Student: How does a binder grip a site where greasy helix side chains lie beside a strand's exposed backbone, with charged residues around them? The target is small nuclear ribonucleoprotein E from Cryptosporidium, and the binder is a nanobody.

Target: MSSQTKRKTQKMMLQPINQIFHLFTSKQKVQIWLYDHKDLVLEGVIQGFDEYMNIVLDQASEVYTKKEVRKETSVGKLLLRGENISLICECK

Starting nanobody: QVQLVESGGGLVQPGGSLRLSCVASGFTFSSKSFDFMGWFRQAPGKEREGLSRIKIGGDDTTSYSDSVKGRFTISRDNAKNTVYLQMNSLKPEDTAVYYCARSKFYNFDDELFSYWGQGTQVTVSS

Here is the predicted structure of the unmutated complex.
Amino acid sequence: MSSQTKRKTQKMMLQPINQIFHLFTSKQKVQIWLYDHKDLVLEGVIQGFDEYMNIVLDQASEVYTKKEVRKETSVGKLLLRGENISLICECK
Amino acid sequence: QVQLVESGGGLVQPGGSLRLSCVASGFTFSSKSFDFMGWFRQAPGKEREGLSRIKIGGDDTTSYSDSVKGRFTISRDNAKNTVYLQMNSLKPEDTAVYYCARSKFYNFDDELFSYWGQGTQVTVSS
């Protein structure tokens, strides 16, 4: 790998785990999308995570959207296995 | 066989300072580590209290509880596999056994710390 490519990679493309760390330290509410449940979004605050992106959410809710009807169910604290997560983003 | 060994405790007068050390073995501090290290304390008859945390890999992001913010400083020396707690402006209320702990989760949840040292006594009295 050339020094130019390595430097560009380090500057421009931070590891995804560093982006999760930012969301974690900011204590912002996040949305988590799951591979096997396209109608379900999880919302909550990241309480902890490991290097495999297993995530402990707190103040969590399940948000189902079916036929334009949105249903939220509060679930409190839960553990998500990293392998099931397709997307993590901020709630705004 | 992760082991954490605290040292540097002792008797000190109010307003004084101590520096605690925690030497880790069974794993290595490096820029690639995914570890949180923390300092905790427990006074007799009280619940264990988290004081400060430091990220070992990458940058050295830190956090502090309100009870020690501004007086205590967590730091690390990866070459020595050691975490420190510099304690300034000590008060009698700081009297406790101080513990070093390790988590493989980055977390705000004390229950996710699973490796603990034996503790070192700090006593603040005149």
């Amino acid at each position: 790998m050339s020094s130019q490519t390595k430097r560009k990679t380090q500057k421009m493309m931070l590891q995804p785990i560093n982006q999760i760390f930012h969301l974690f330290t900011s204590k912002q509410k996040v949305q988590i999308w799951l591979y096997d449940h396209k109608d379900l979004v999880l919302e909550g605050v990241i309480q902890g995570f490991d290097e495999y992106m297993n995530i402990v959410l707190d103040q969590a809710s399940e948000v189902y959207t079916k036929k334009e009807v949105r249903k939220e169910t509060s679930v409190g604290k839960l553990l998500l296995r990293g392998e099931n997560i397709s997307l993590i983003c901020e709630c705004k | 066989q992760v082991q954490l060994v605290e040292s540097g405790g002792g008797l000190v007068q109010p307003g004084g300072s101590l520096r605690l050390s925690c030497v880790a073995s069974g794993f290595t501090f490096s820029s690639k580590s995914f570890d949180f290290m923390g300092w905790f304390r427990q006074a007799p008859g009280k619940e264990r209290e988290g004081l400060s945390r430091i990220k070992i890999g990458g940058d050295d992001t830190t956090s502090y509880s309100d009870s020690v913010k501004g007086r205590f400083t967590i730091s690390r020396d990866n070459a020595k596999n050691t975490v420190y707690l510099q304690m300034n402006s000590l008060k009698p209320e700081d009297t406790a056994v101080y513990y070093c702990a390790r988590s493989k989760f980055y977390n705000f949840d004390d229950e996710l710390f699973s490796y603990w040292g034996q503790g070192t006594q700090v006593t603040v009295s005149s």

Tutor: It has to combine nonpolar packing with well-placed polar partners. The target's helix offers I17, F21, F24 and T25, while its Q47 and F49 form backbone hydrogen bonds with the binder's CDR3 loop. All structures and binding changes here are computed, with none measured. Numbering is sequential along each chain, without an antibody scheme.

Student: Binder F34, in CDR1, rests against target I17, F49, D50 and E51. What does F34->S do?

Tutor: The modelled interaction gets weaker, and no reliable pose emerges. Serine is probably too small and polar to replace the ring.

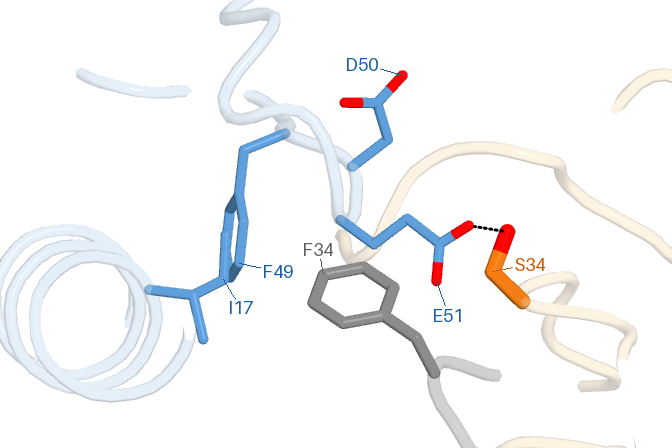
F34->S beside target I17, F49, D50 and E51, with the old side chain gray, the new one orange and target residues blue. The close-ups each come from a single predicted structure, whose polar contacts are dashed; the text counts only contacts that most of the models share.

Student: In CDR3, F105 contacts target F49, D50 and V56. How about F105->Y?

Tutor: It weakens the modelled interaction relative to the start. The variant's placement is uncertain, but the added hydroxyl may be hard to accommodate.

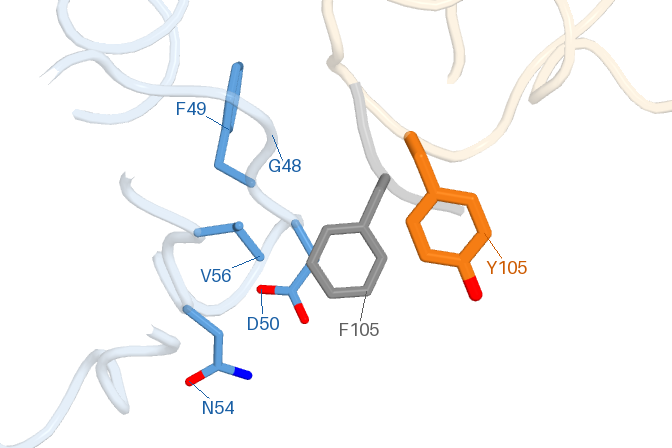
F105->Y near target F49, D50 and V56.

Student: Binder K104 only grazes target F49 and D50. What happens with K104->N?

Tutor: The modelled interaction is weaker, with no trustworthy pose. Such slight contacts don't explain this, though lysine's charge might complement the target's D50.

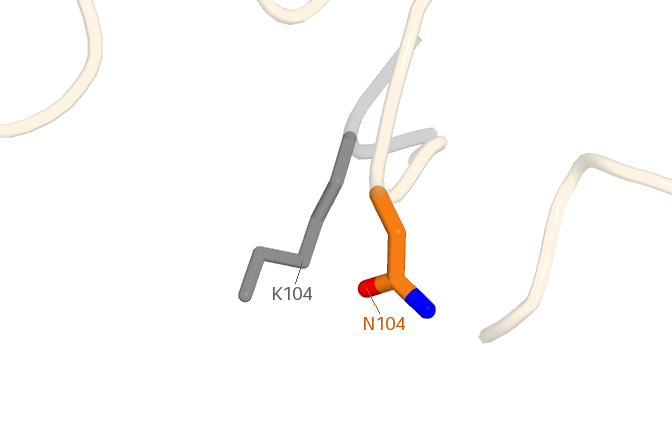
K104->N laid onto the earlier pose, with no target residue close enough to draw.

Student: K55, in CDR2, lies against target F21. And K55->W?

Tutor: That gives a weaker modelled interaction, so the start remains the running best. The new contacts are uncertain; a rigid indole may not fit where lysine's flexible chain does.

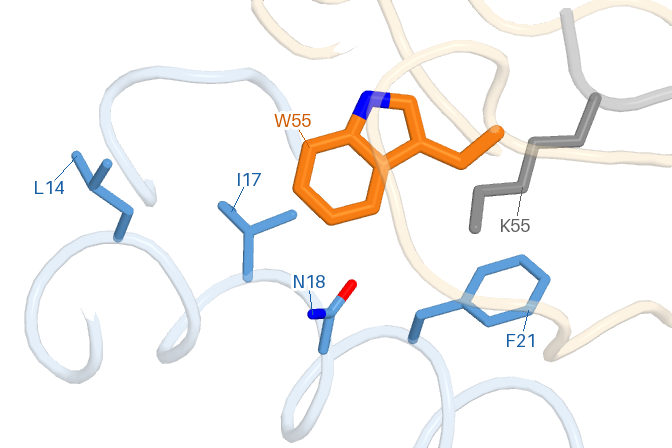
K55->W near target L14, I17, N18 and F21.

Student: What about F105->M, replacing the ring that meets target F49, D50 and V56?

Tutor: The modelled interaction gets much stronger, and this becomes the running best. Methionine keeps the same partners, although binder F108 loses a hydrogen bond to target Q47 while retaining their backbone pairing. The contacts alone don't explain the gain; perhaps a flexible nonpolar chain follows this surface better than a ring.

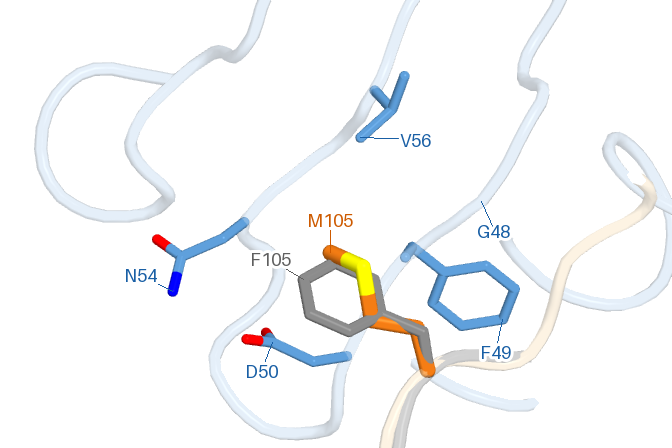
F105->M near target F49, D50 and V56.

Student: With M105 carried forward, what does F34->I do where the binder covers target I17, F49, D50 and E51?

Tutor: It makes the modelled interaction much weaker and leaves the pose unresolved. Isoleucine is nonpolar too, so greasiness alone seems insufficient.

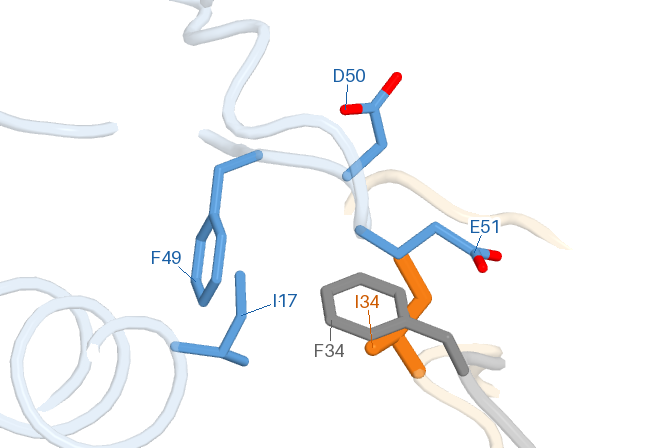
F34->I laid onto the earlier pose, beside target I17, F49, D50 and E51.

Student: Binder M105 now sits against target F49, D50 and V56. How does M105->L compare?

Tutor: The modelled interaction weakens sharply, with no dependable pose. Leucine is similar in size, which suggests that its branched shape is the trouble.

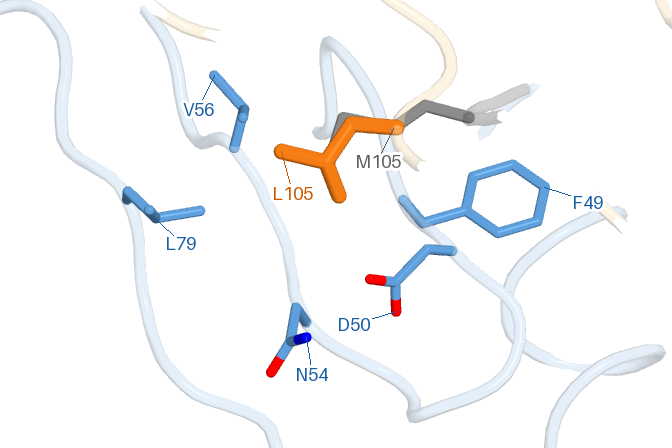
M105->L near target F49, D50, V56 and L79.

Student: N107, in CDR3, just brushes target F24, Q47 and G48. What comes of N107->L?

Tutor: A much weaker modelled interaction, and an uncertain placement. Those light contacts explain little, but asparagine's amide might help shape the loop.

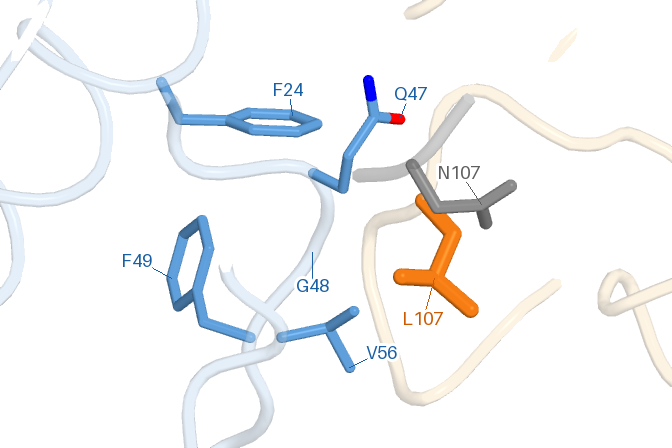
N107->L near target F24, Q47, G48 and F49.

Student: T61, in CDR2, leans on target F21. What about T61->G?

Tutor: The modelled interaction becomes far weaker. Glycine hardly reaches F21. Binder K55 gains a hydrogen bond to target N18, but binder M105 loses its packing against target V56, and binder D109 loses its salt bridge to target K77. Removing the side chain apparently disturbs distant parts of the interface.

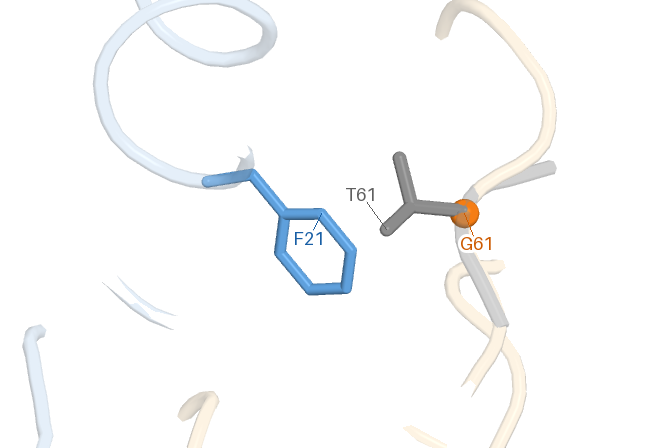
T61->G beside target F21, with the old binder laid onto the new pose.

Student: And N107->G, where the binder lightly touches target F24, Q47 and G48?

Tutor: Against the running best, the modelled interaction is much weaker. No pose is reliable. Glycine, like leucine, lacks the amide, and it may also loosen the loop.

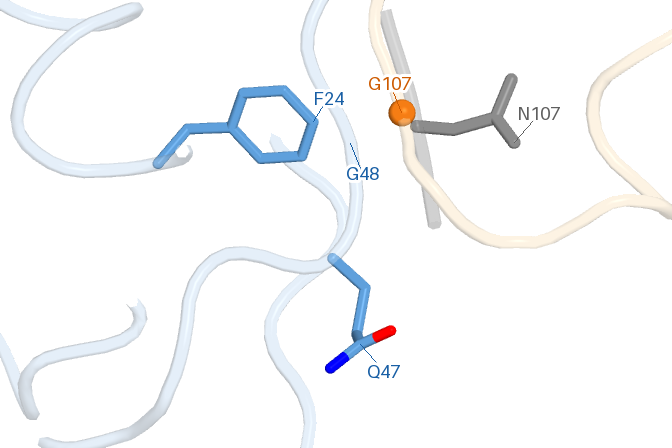
N107->G near target F24, Q47 and G48.

Student: F34->Y adds a hydroxyl to the binder ring facing target I17, F49, D50 and E51. What follows?

Tutor: A large weakening of the modelled interaction, without a settled pose. Aromatic character apparently isn't enough either; the hydroxyl may crowd the site or lack a partner.

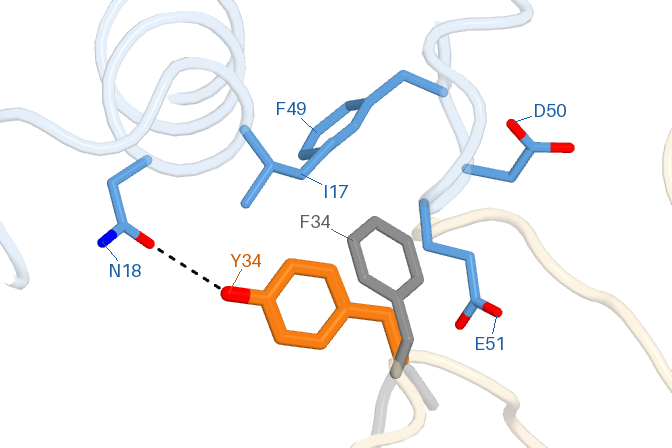
F34->Y near target I17, N18, F49, D50 and E51.

Student: Binder F108 lies on target F24, T25 and K27, and pairs with the backbone of target Q47. What does F108->W do?

Tutor: It makes the modelled interaction much stronger and joins M105 in the running best. Tryptophan keeps those contacts and adds a hydrogen bond to the backbone of target F24. The likely advantage is that indole supplies both a broad face and an NH donor, which phenylalanine lacks.

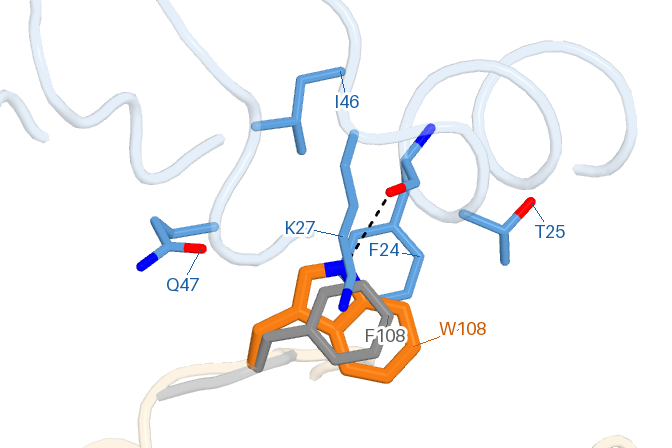
F108->W near target F24, T25, K27 and Q47.

Student: On that background, how does F34->N fare at the contact with target I17, F49, D50 and E51?

Tutor: The modelled interaction gets far weaker, and the binder can't be placed reliably. A small amide probably covers target I17 and F49 poorly.

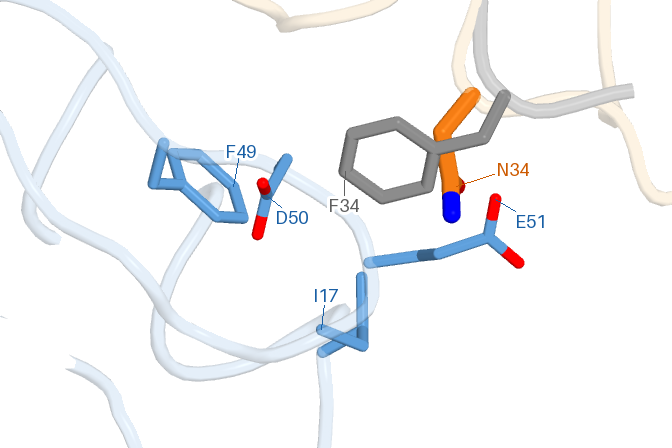
F34->N laid onto the earlier pose, beside target I17, F49, D50 and E51.

Student: Binder W108 covers target F24, T25 and K27, with hydrogen bonds to the target backbone at F24 and Q47. What about W108->L?

Tutor: This mutation greatly weakens the modelled interaction. Its contacts are uncertain, but losing both the flat ring and its donor is a plausible cause.

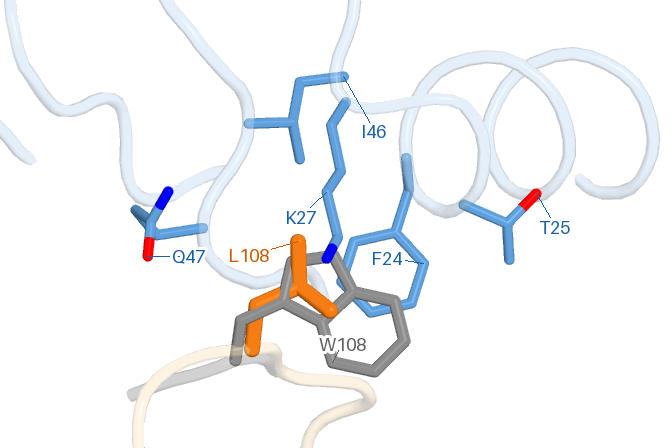
W108->L near target F24, T25, K27 and Q47.

Student: And W108->R, replacing that same indole on target F24, T25 and K27?

Tutor: The modelled interaction is far weaker here too. The pose shifts, leaving arginine only skimming target V75, K77 and L78. Binder F36 loses its packing on target F21, as does binder Y106 on target F24. Donors on a charged, flexible chain seem a poor substitute for indole.

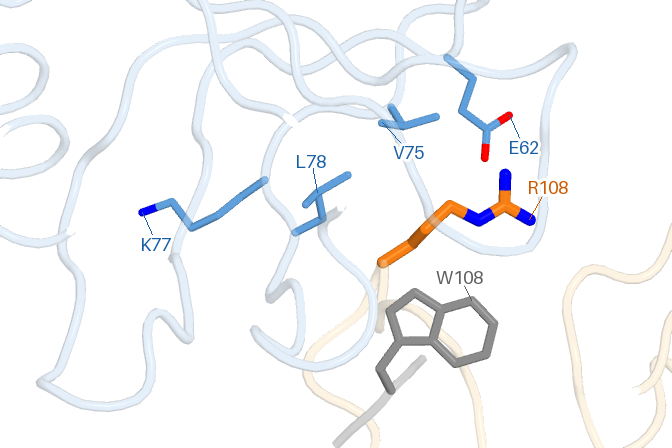
W108->R near target E62, V75, K77 and L78, with the old binder laid onto the new pose.

Student: With W108 present, what does N107->L do at the binder's glancing contact with target F24, Q47 and G48?

Tutor: Again the modelled interaction gets much weaker. Leucine grazes the same residues, and binder W108 even gains packing against target Q47. The contacts don't account for the loss, so a role for asparagine in loop shape remains a guess.

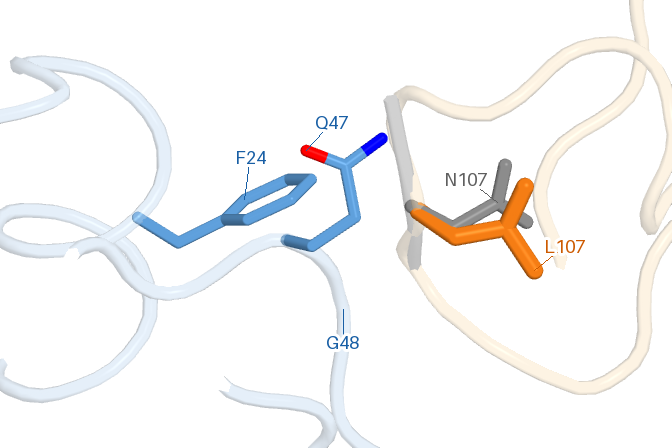
N107->L near target F24, Q47 and G48.

Student: And M105->L on this background, where methionine meets target F49, D50 and V56?

Tutor: This trial yields a much weaker modelled interaction. Leucine retains packing only against F49, consistent with a branched chain failing to span the patch.

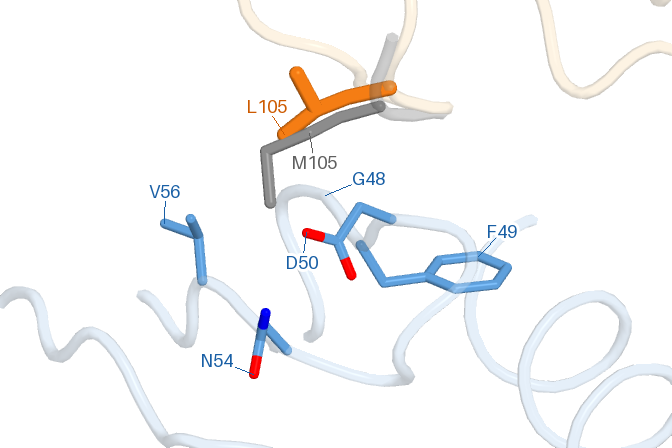
M105->L near target F49, D50 and V56.

Student: What about M105->T, at that same contact with target F49, D50 and V56?

Tutor: The modelled interaction weakens greatly, and no convincing pose appears. Threonine is shorter, branched and polar, so it probably covers too little.

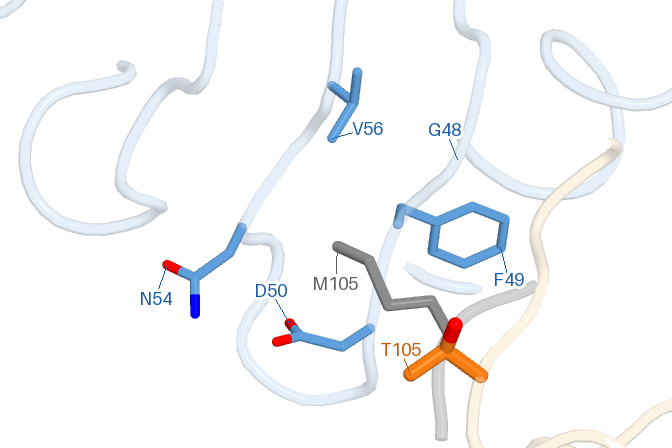
M105->T near target F49, D50 and V56.

Student: Which design is best overall?

Tutor: The one carrying F105->M + F108->W, whose modelled interaction is much stronger than the start's and whose interface is confidently predicted.

Its sequence: QVQLVESGGGLVQPGGSLRLSCVASGFTFSSKSFDFMGWFRQAPGKEREGLSRIKIGGDDTTSYSDSVKGRFTISRDNAKNTVYLQMNSLKPEDTAVYYCARSKMYNWDDELFSYWGQGTQVTVSS

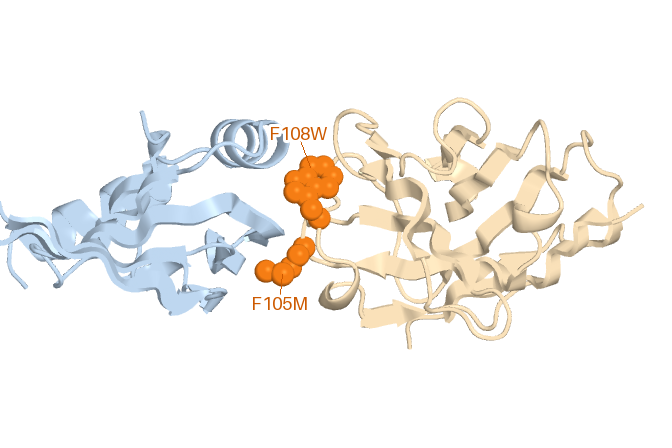
The final complex, with the target pale blue, the binder pale orange and the side chains from F105->M + F108->W as orange spheres.

Student: So what does this target want from a binder?

Tutor: The predictions favor closely fitted nonpolar side chains around a CDR3 that pairs with the target's strand. They prefer phenylalanine at binder position 34, against target I17 and F49; flexible, unbranched methionine at 105, across target F49, D50 and V56; and tryptophan at 108, covering target F24, T25 and K27 while hydrogen bonding to F24's backbone.

They also favor keeping binder K55 and T61 against target F21, and binder K104 and N107 despite their slight contacts. In the model, binder F36 and Y106 cover target F21 and F24, binder Y106 and W108 pair with the backbones of target F49 and Q47, binder L112 meets target V56, and binder D109 forms a salt bridge with target K77. No trial tests binder positions 36, 106, 109 or 112.

On the binder, the predictions argue against smaller side chains at 34, tyrosine at 34 or 105, branched chains at 105, leucine or arginine at 108, tryptophan at 55, and glycine at 61 or 107.